# Side-chain changes in a minibinder for a Planctomycetaceae protein

The target is a carboxypeptidase regulatory-like domain-containing protein from Planctomycetaceae.

Target sequence: MIHTLRCTILLTVTSLLAGCGSGDSVQLYQYSGTVTFEGQPVVYGQVEFLPDVEKGNDGPRGVAEIIDGKYDTSANGGRGFIGGAAILKITALKQRPPEVADETQEVPPVESICVAFPMEMSLEEKSTTIDLKIPVEADGYNGFKAQASSSRDP

Starting binder sequence: DFFYILVDLNGRLVRMEKIGEFFTKNLEPYFRKGYSVYLLKEKKTGKYYALVEDRKGEYLYKISKEDFEEIIRKGKNSKEALELLKKILQ

This is the structural model for those sequences.
């Protein structure tokens, strides 16, 4: 049943990889490359790909884990991107998070280089390699603002 | 496999299950331009959130289980779900 399968958005994205169509499908491209800071590979983190809506782009965001200085949107848990005008959001950690035996256990705090640091770029509308160099001004950046509760909080 | 991480202002790494997203085009009649919205569930606590992202930052809103379930019931990106989302985020 599609509704029960929709509890994971990945099923919807998979159906959108169908190529040329009008209205109902979105072509996703795969991006991969290196991630460095001050010439050193970023140990662990995340690259998000947001469409830059102020430049007329729109669609689902892409995402890739950074592992040992590399990211690949086609890797397990990732999602490709539509290309075009984008804002990349980079989270770079100084260490891999400790492995915990139980996913419900709290992971200890991990020191970061940056959290959700925005980098504007225009991405080719084809699968390609893009190496990312985190600039020195990103060090210590945290894009999260103070957490807010909704007006209908339980 | 669950792939979405957040690091909050206190350095806490939070693992989230991504439940849904709103496309920016569908948000524009209800919100200012430049928003992306994810519906997230924290695996450890079972708490529900809306993550709003734009060029300026990341905005994490805790939402009730009741509101989250109503959005899903109405269908993400439906007019009814978007109206509820706007009401929740005000």
């Amino acid at each position: 049943m599609i509704h029960t399968l929709r509890c994971t958005i990945l099923l919807t994205v998979t159906s959108l990889l169908a190529g040329c169509g009008s209205g109902d499908s979105v072509q996703l491209y795969q991006y991969s490359g290196t991630v460095t800071f001050e010439g050193q590979p970023v140990v662990y983190g995340q690259v998000e790909f947001l469409p830059d809506v102020e430049k007329g782009n729109d669609g689902p965001r892409g995402v890739a884990e950074i592992i040992d200085g590399k990211y690949d949107t086609s890797a397990n848990g990732g999602r490709g991107f539509i290309g075009g005008a984008a804002i990349l959001k980079i989270t770079a950690l100084k260490q891999r998070p400790p492995e915990v035996a139980d996913e419900t256990q709290e992971v200890p705090p991990v020191e970061s280089i940056c959290v959700a640091f925005p980098m504007e770029m225009s991405l080719e509308e084809k699968s390609t390699t893009i190496d990312l160099k985190i600039p020195v001004e990103a060090d210590g950046y945290n894009g999260f603002k103070a957490q807010a509760s909704s007006s209908r909080d339980p | 496999d669950f792939f979405y991480i957040l690091v909050d202002l206190n350095g806490r790494l939070v693992r989230m299950e991504k439940i849904g997203e709103f496309f920016t085009k569908n948000l524009e009649p209800y919100f200012r331009k430049g928003y992306s919205v994810y519906l997230l569930k924290e695996k450890k606590t079972g708490k529900y959130y809306a993550l709003v992202e734009d060029r300026k930052g990341e905005y994490l809103y805790k939402i009730s289980k009741e509101d989250f379930e109503e959005i899903i019931r109405k269908g993400k990106n439906s007019k009814e779900a978007l109206e509820l989302l706007k009401k929740i985020l005000q």

Every structure here is predicted, and every verdict on binding is computed from those structures rather than measured.

## Step 1: Asp1Ser, Ile88Phe

In the starting binder, Asp1 has no steady target contact, and Ile88, in helix 3, grazes target Ser150 and Ser151. With both substitutions, the binder ends up binding better in the prediction and becomes the reference, the best design so far.

Ser1 brushes target Asn76, Phe88 hydrogen-bonds through its backbone to target Ser151, and the pose shifts. The ring may help indirectly by positioning the helix, though the two substitutions cannot be separated.

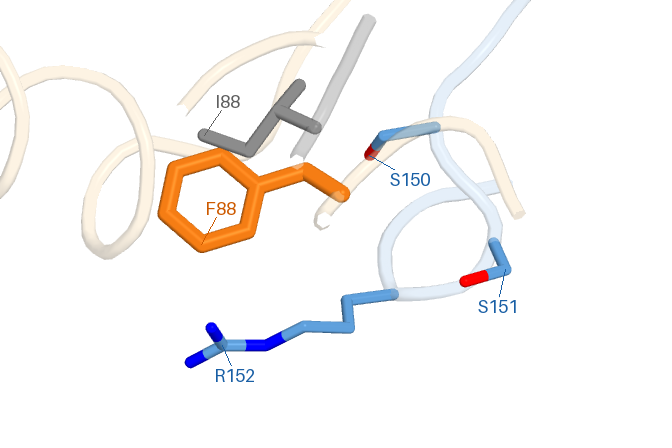
Ile88Phe beside target Ser150, Ser151 and Arg152, with the old side chain gray, the new one orange and target residues blue. Only one of the repeated predictions is pictured each time, with dashes for its possible hydrogen bonds; the text follows the consensus of the predictions, so the two can differ.

## Step 2: Phe23Tyr, Lys25Pro, Tyr59Phe

Binder Phe23 rests on target Gly59 and Pro60, Lys25 skims target Asp58, and binder Tyr59 lies against target Lys145. These substitutions seem to diminish predicted affinity sharply, so the reference stands.

All three positions keep their contacts, but the pose moves and binder Val7 leaves target Phe144. Proline lacks a backbone NH and may disturb helix 1, though the contacts identify no culprit.

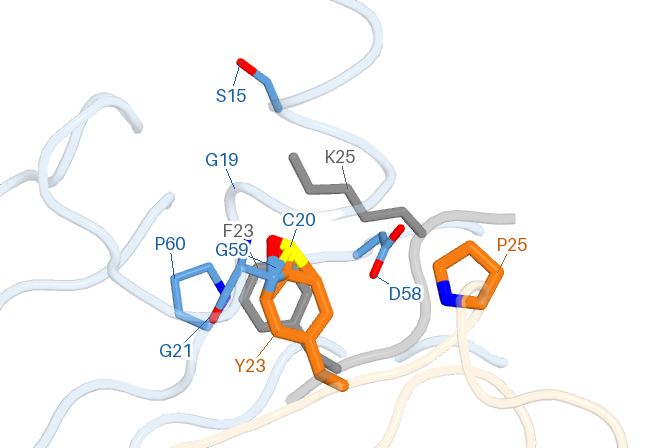
Phe23Tyr and Lys25Pro near target Asp58, Gly59 and Pro60.

## Step 3: Tyr4Phe, Arg55Leu

Binder Tyr4 only grazes target Gln46. Binder Arg55 forms salt bridges with target Asp52, Glu54 and Glu120 and packs against Glu54 and Ile87. This pair is predicted to hurt binding and is dropped.

Phe4 still grazes target Gln46, while Leu55 keeps the packing without the salt bridges. Leaving that acidic patch with no positive partner is the likely cost.

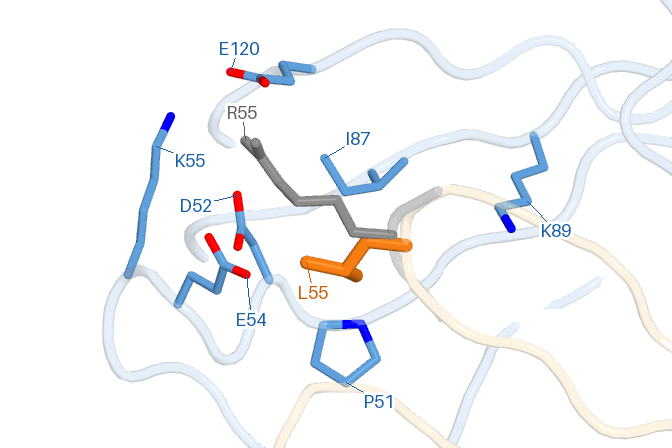
Arg55Leu among target Asp52, Glu54, Ile87 and Glu120.

## Step 4: Tyr4Phe, Val7Met

Both sites lie in binder strand 1, where Tyr4 brushes target Gln46 and Val7 packs on target Phe144. The substitutions make the modelled binder bind much worse, and neither is kept.

Phe4 reaches target Arg61 and Met7 stays on target Phe144, but in the shifted pose binder Asp8 loses target Asn142 and Phe144. Flexible methionine may support the strand less well than β-branched valine.

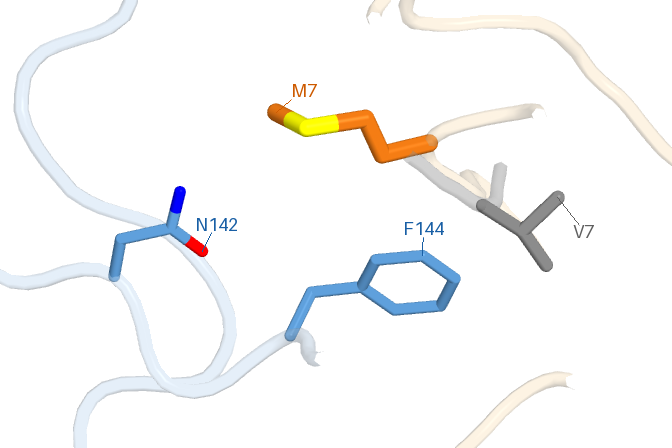
Val7Met near target Asn142 and Phe144, with the old binder laid onto the new pose.

## Step 5: Phe23Gly, Lys62Gln

Binder Phe23 covers target Gly59 and Pro60. Binder Lys62 pairs its backbone with target Ala148 and Ser150, packs on Ser149 and forms a salt bridge with Asp153. Changing both greatly weakens predicted binding, leaving the reference in place.

Gly23 merely skims target Asp58, and Gln62 retains only the backbone pairing. Removing the ring sacrifices packing and loosens the loop, which could explain the drop, although a salt bridge disappears too.

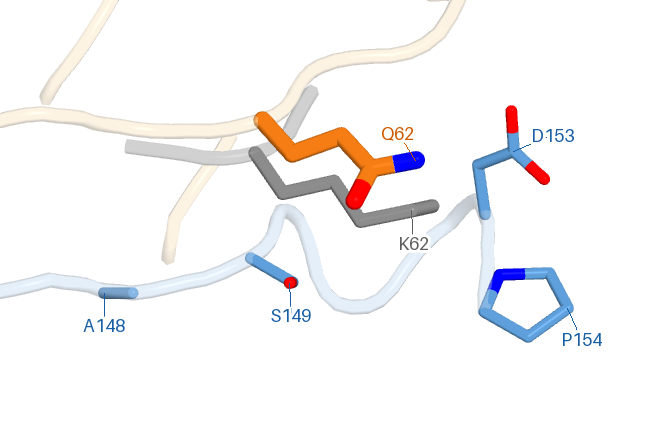
Lys62Gln beside target Ala148, Ser149 and Asp153.

## Step 6: Ile5Thr, Arg55Val

Binder Ile5 lightly touches target Gln46 and Glu48, while Arg55 engages the target's acidic patch. The binder ends up binding far worse in the model, and the reference holds.

Thr5 has no steady contact, and Val55 keeps only target Ile87. The lost salt bridges are again suspect, and a smaller, polar residue at position 5 may add to the cost.

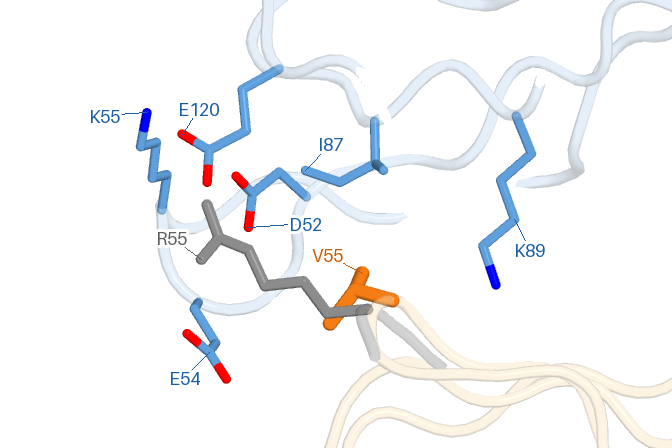
Arg55Val with target Asp52, Glu54, Ile87 and Glu120.

## Step 7: Phe2Asp, Tyr4Phe, Lys62Gln

Binder Phe2 and Tyr4 just reach target Gly77 and Gln46, respectively, and Lys62 has its salt bridge to target Asp153. Together the substitutions seem to enhance predicted affinity, and all three enter the reference.

Asp2 forms salt bridges with target Arg61 and Arg79, Phe4 packs on Arg61, and Gln62 preserves the backbone pairing. As the pose shifts, binder Phe3 gains target Gln46, Arg61 and Ala64. An acid facing arginines is the most plausible benefit, since the other substitutions also appeared in weaker designs, but it is not tested alone.

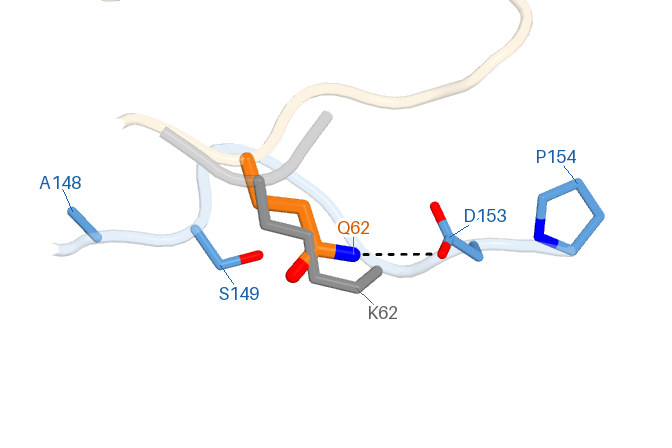
Lys62Gln alongside target Ala148, Ser149 and Asp153.

## Step 8: Ile5Val, Leu60Ala

Binder Ile5 now packs on target Tyr44 and Gln46. Binder Leu60 packs on target Phe144 and Gln147 and pairs its backbone with Ala146 and Ala148. Shortening both is expected to hurt binding, so the reference stays.

Val5 and Ala60 make only glancing contacts, and binder Asp2 loses its salt bridges. The smaller side chains probably leave too little nonpolar surface to hold the pose.

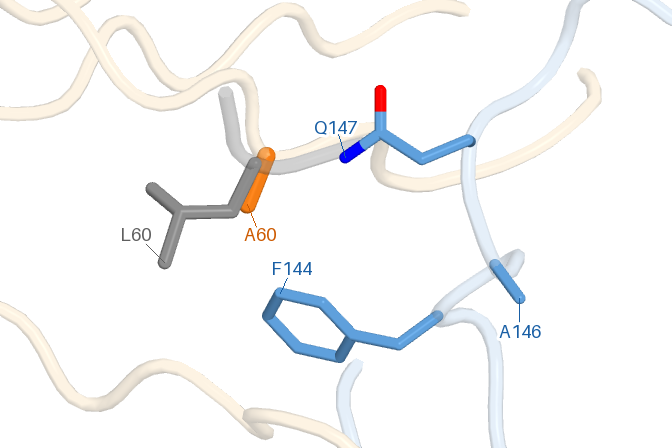
Leu60Ala beside target Phe144, Ala146 and Gln147.

## Step 9: Ile5Leu, Asn26Phe, Gly34Asn

Binder Ile5 packs on target Tyr44 and Gln46, with a backbone hydrogen bond to the latter. Binder Asn26 has no steady contact, and Gly34 grazes target Val53. These substitutions leave the binder binding about as well in the prediction, and the reference is unchanged.

Leu5 reproduces isoleucine's contacts, as suits a residue of equal size and similar character. Phe26 finds no partner, and Asn34 only brushes target Val53 and Glu54.

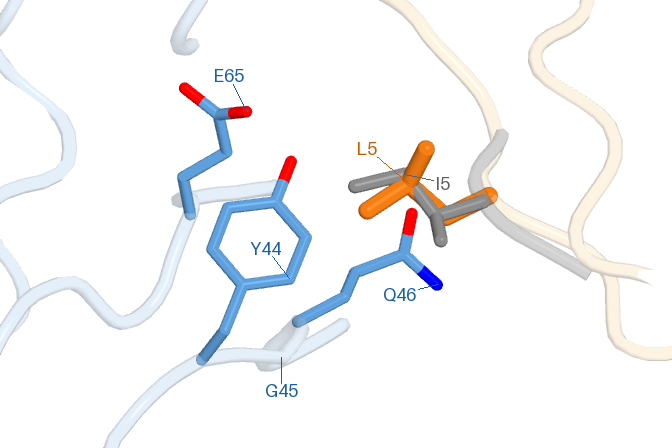
Ile5Leu next to target Tyr44, Gly45, Gln46 and Glu65.

## Step 10: Phe4Leu, Lys47Phe, Leu60Ile

Binder Phe4 lies against target Arg61, Lys47 has no steady partner, and Leu60 sits on target Phe144 and Gln147. The combination weakens predicted binding severely and is discarded.

The model cannot place this binder reliably, so its contacts offer no explanation. Losing the ring beside the arginine, or changing the branching at position 60, might matter.

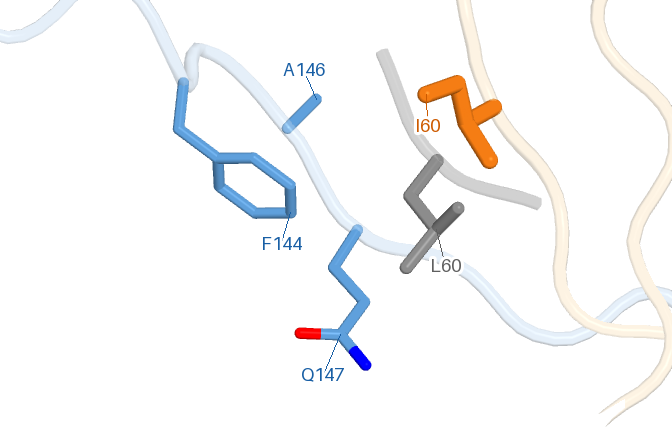
Leu60Ile near target Phe144, Ala146 and Gln147, with the variant laid onto the reference pose.

## Step 11: Lys25Leu, Glu42Gln, Asn77Leu

Binder Lys25 hydrogen-bonds through its backbone to target Asp58, while binder Glu42 and Asn77 make no steady contact. The variant ends up with far worse predicted binding, and the reference remains.

Again no trustworthy pose emerges. Replacing polar residues with leucine could affect the binder's own structure, but that is conjecture.

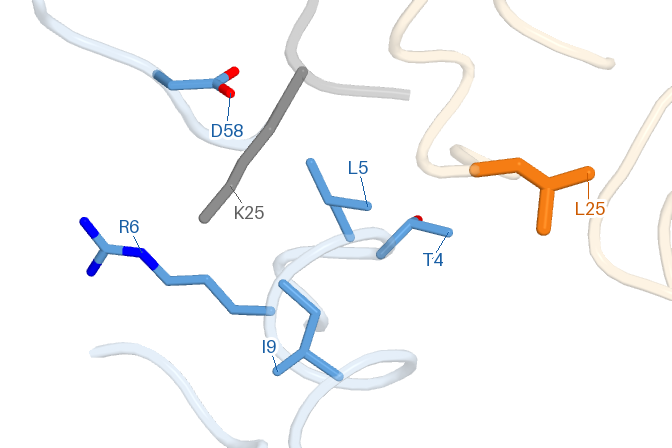
Lys25Leu near target Asp58, with the variant laid onto the reference pose.

## Step 12: Arg15Asn, Tyr59Phe, Leu60Glu

Binder Arg15 forms a salt bridge with target Glu65, Tyr59 packs on target Lys145, and Leu60 on target Phe144 and Gln147. This set seems to diminish modelled affinity greatly and is not kept.

Asn15 loses the salt bridge, while Phe59 adds contact with target Gln147. Glu60 still touches target Phe144, but its backbone now pairs with Gln147 instead of Ala146 and Ala148. A charge beside the aromatic ring may unsettle the strand pairing.

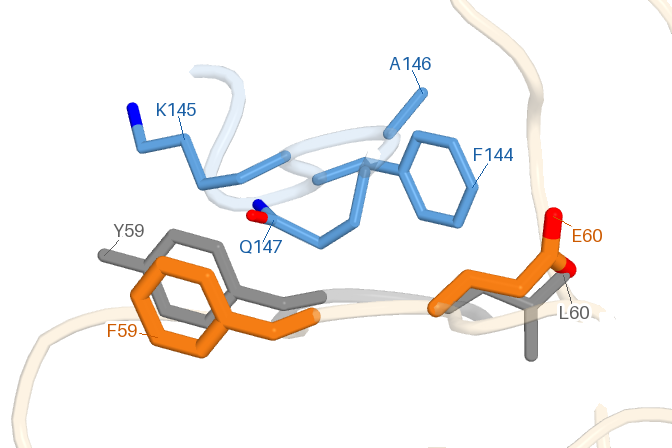
Leu60Glu and Tyr59Phe along target Phe144, Lys145, Ala146 and Gln147.

## Step 13: Ile5Leu, Arg32Gly

Binder Ile5 rests on target Tyr44 and Gln46, and loop residue Arg32 has no steady contact. This pair is predicted to help binding and joins the reference.

Leu5 keeps the same contacts, Gly32 makes none, and binder Asp67 gains packing on target Arg152. The contacts hardly explain the gain. Since Ile5Leu was part of a neutral result in step 9, glycine may be easing the loop, though this is unproven.

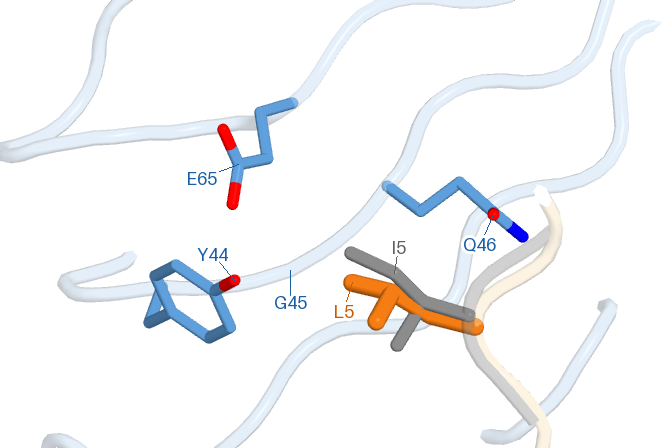
Ile5Leu against target Tyr44, Gly45, Gln46 and Glu65.

## Step 14: Phe3Trp, Val7Met, Pro29Asn

Binder Phe3 nestles among target Gln46, Val63, Ala64, Glu65 and Gly77. Binder Val7 packs on target Val110 and Val115, and Pro29 has no steady partner. The substitutions make the binder bind far worse in the model, so the reference stands.

Trp3 keeps the packing and adds a hydrogen bond to the backbone of target Gly77, and Asn29 finds no partner. Met7 loses target Val110, and binder Asp8 leaves target Phe144, as in step 4. This again suggests that methionine fits poorly.

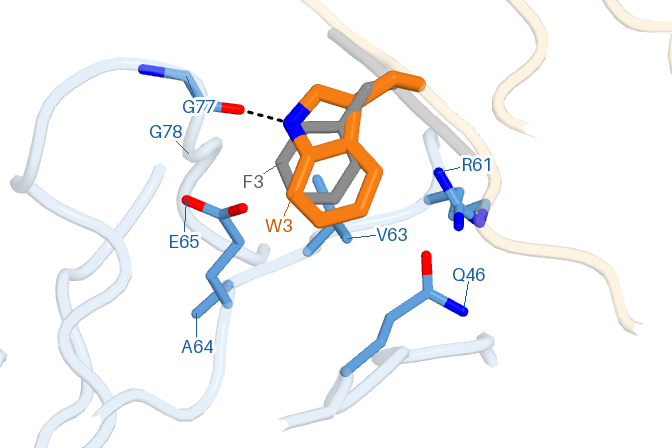
Phe3Trp amid target Gln46, Arg61, Val63, Ala64, Glu65 and Gly77.

## Step 15: Phe3Trp, Arg55Leu

Binder Phe3 occupies the site around target Val63, and Arg55 bridges to target Asp52, Glu54 and Glu120. Replacing both weakens predicted binding, and neither change is retained.

Trp3 again hydrogen-bonds to target Gly77, while Leu55 touches only target Ile87. The new bond apparently cannot offset the missing salt bridges.

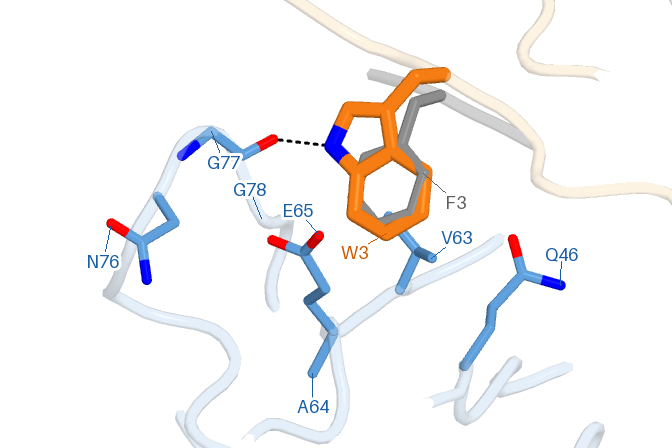
Phe3Trp with target Gln46, Val63, Ala64, Glu65 and Gly77.

## Step 16: Phe31Ser, Arg55Leu

Binder Phe31, in helix 1, has no steady target contact, whereas Arg55 meets the acidic patch. The binder ends up binding much worse by prediction, and the reference holds.

Leu55 packs on target Asp52, Glu54 and Ile87 but cannot complement the acids' charge. Ser31 makes no contact, so any further cost may arise within the binder's fold.

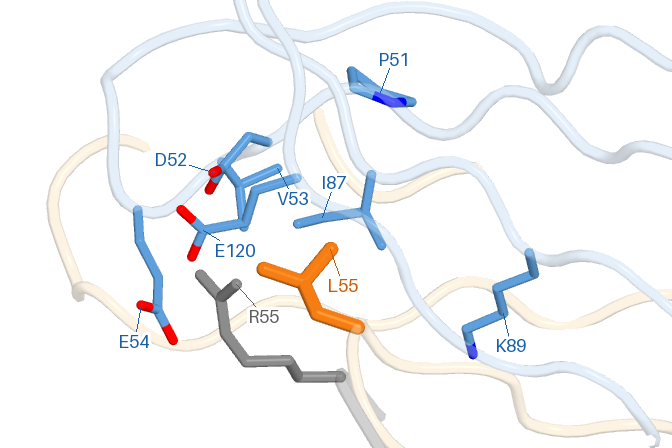
Arg55Leu beside target Asp52, Glu54, Ile87 and Glu120.

## Step 17: Phe3Trp, Tyr59Asp

Binder Phe3 packs around target Val63, and Tyr59 lies along target Lys145. The pair seems to diminish computed affinity substantially and is set aside.

Trp3 keeps its site, but Asp59 only skims target Lys145 and Ala146 and forms no salt bridge. A ring probably covers the lysine's long hydrocarbon stem better than a short acid can, though tryptophan may share the blame.

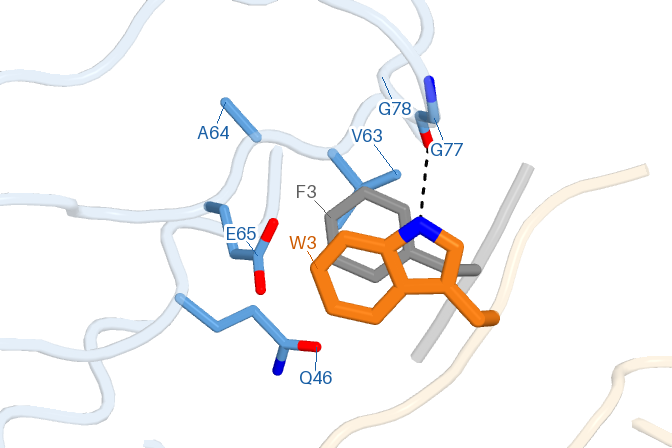
Phe3Trp near target Gln46, Val63, Ala64, Glu65 and Gly77.

## Step 18: Phe31Ser, Lys43Glu

Neither binder Phe31 nor Lys43 steadily touches the target. Changing them is predicted to hurt binding, so the reference stays.

The replacements make no contact either, leaving the result unexplained by the interface. Phe31 may support the fold, or the added negative charge may be unfavorable.

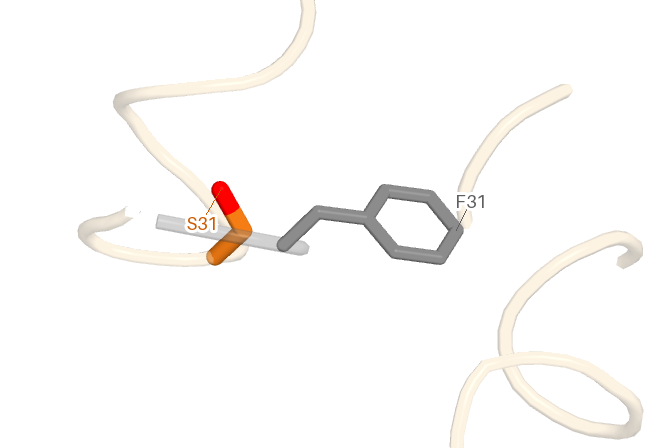
Phe31Ser, with no target residue close enough to be drawn.

## What this target wants from a binder

The best design is the reference from step 13, carrying Asp1Ser, Phe2Asp, Tyr4Phe, Ile5Leu, Arg32Gly, Lys62Gln and Ile88Phe. It is predicted to bind far better than the start, with a confidently modelled interface.

Final binder sequence: SDFFLLVDLNGRLVRMEKIGEFFTKNLEPYFGKGYSVYLLKEKKTGKYYALVEDRKGEYLYQISKEDFEEIIRKGKNSKEALELLKKFLQ

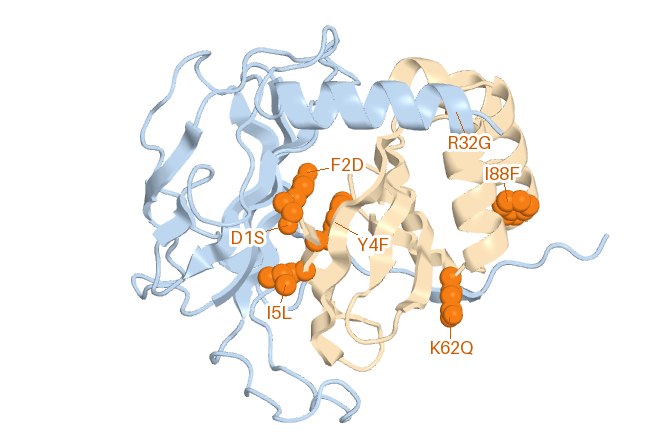
The final complex, with the target pale blue, the binder pale orange and side chains that differ from the start as orange spheres.

The predictions favor complementary charges: binder Asp2 facing target Arg61 and Arg79, and binder Arg55 facing target Asp52, Glu54 and Glu120. In strand 1, they favor Phe3 by target Val63, Phe4 against Arg61, leucine or isoleucine at position 5 against Tyr44 and Gln46, and compact Val7 against Val110 and Val115.

Binder strand 5 pairs its backbone with the target between Gly143 and Ser150. Here the models prefer Tyr59 along target Lys145 and Leu60 on Phe144 and Gln147, and they accept glutamine at position 62. Nearby, binder Asp67 and Phe88 meet target Arg152.

The predictions disfavor nonpolar replacements for binder Arg55, smaller residues at position 5, methionine at 7, and replacing Tyr59 or Leu60. Trp3 never appears in an improved design despite its added hydrogen bond, nor do changes to Phe23, Lys25 or Phe31. Because substitutions always come in groups, each preference is an inference, best supported for Arg55.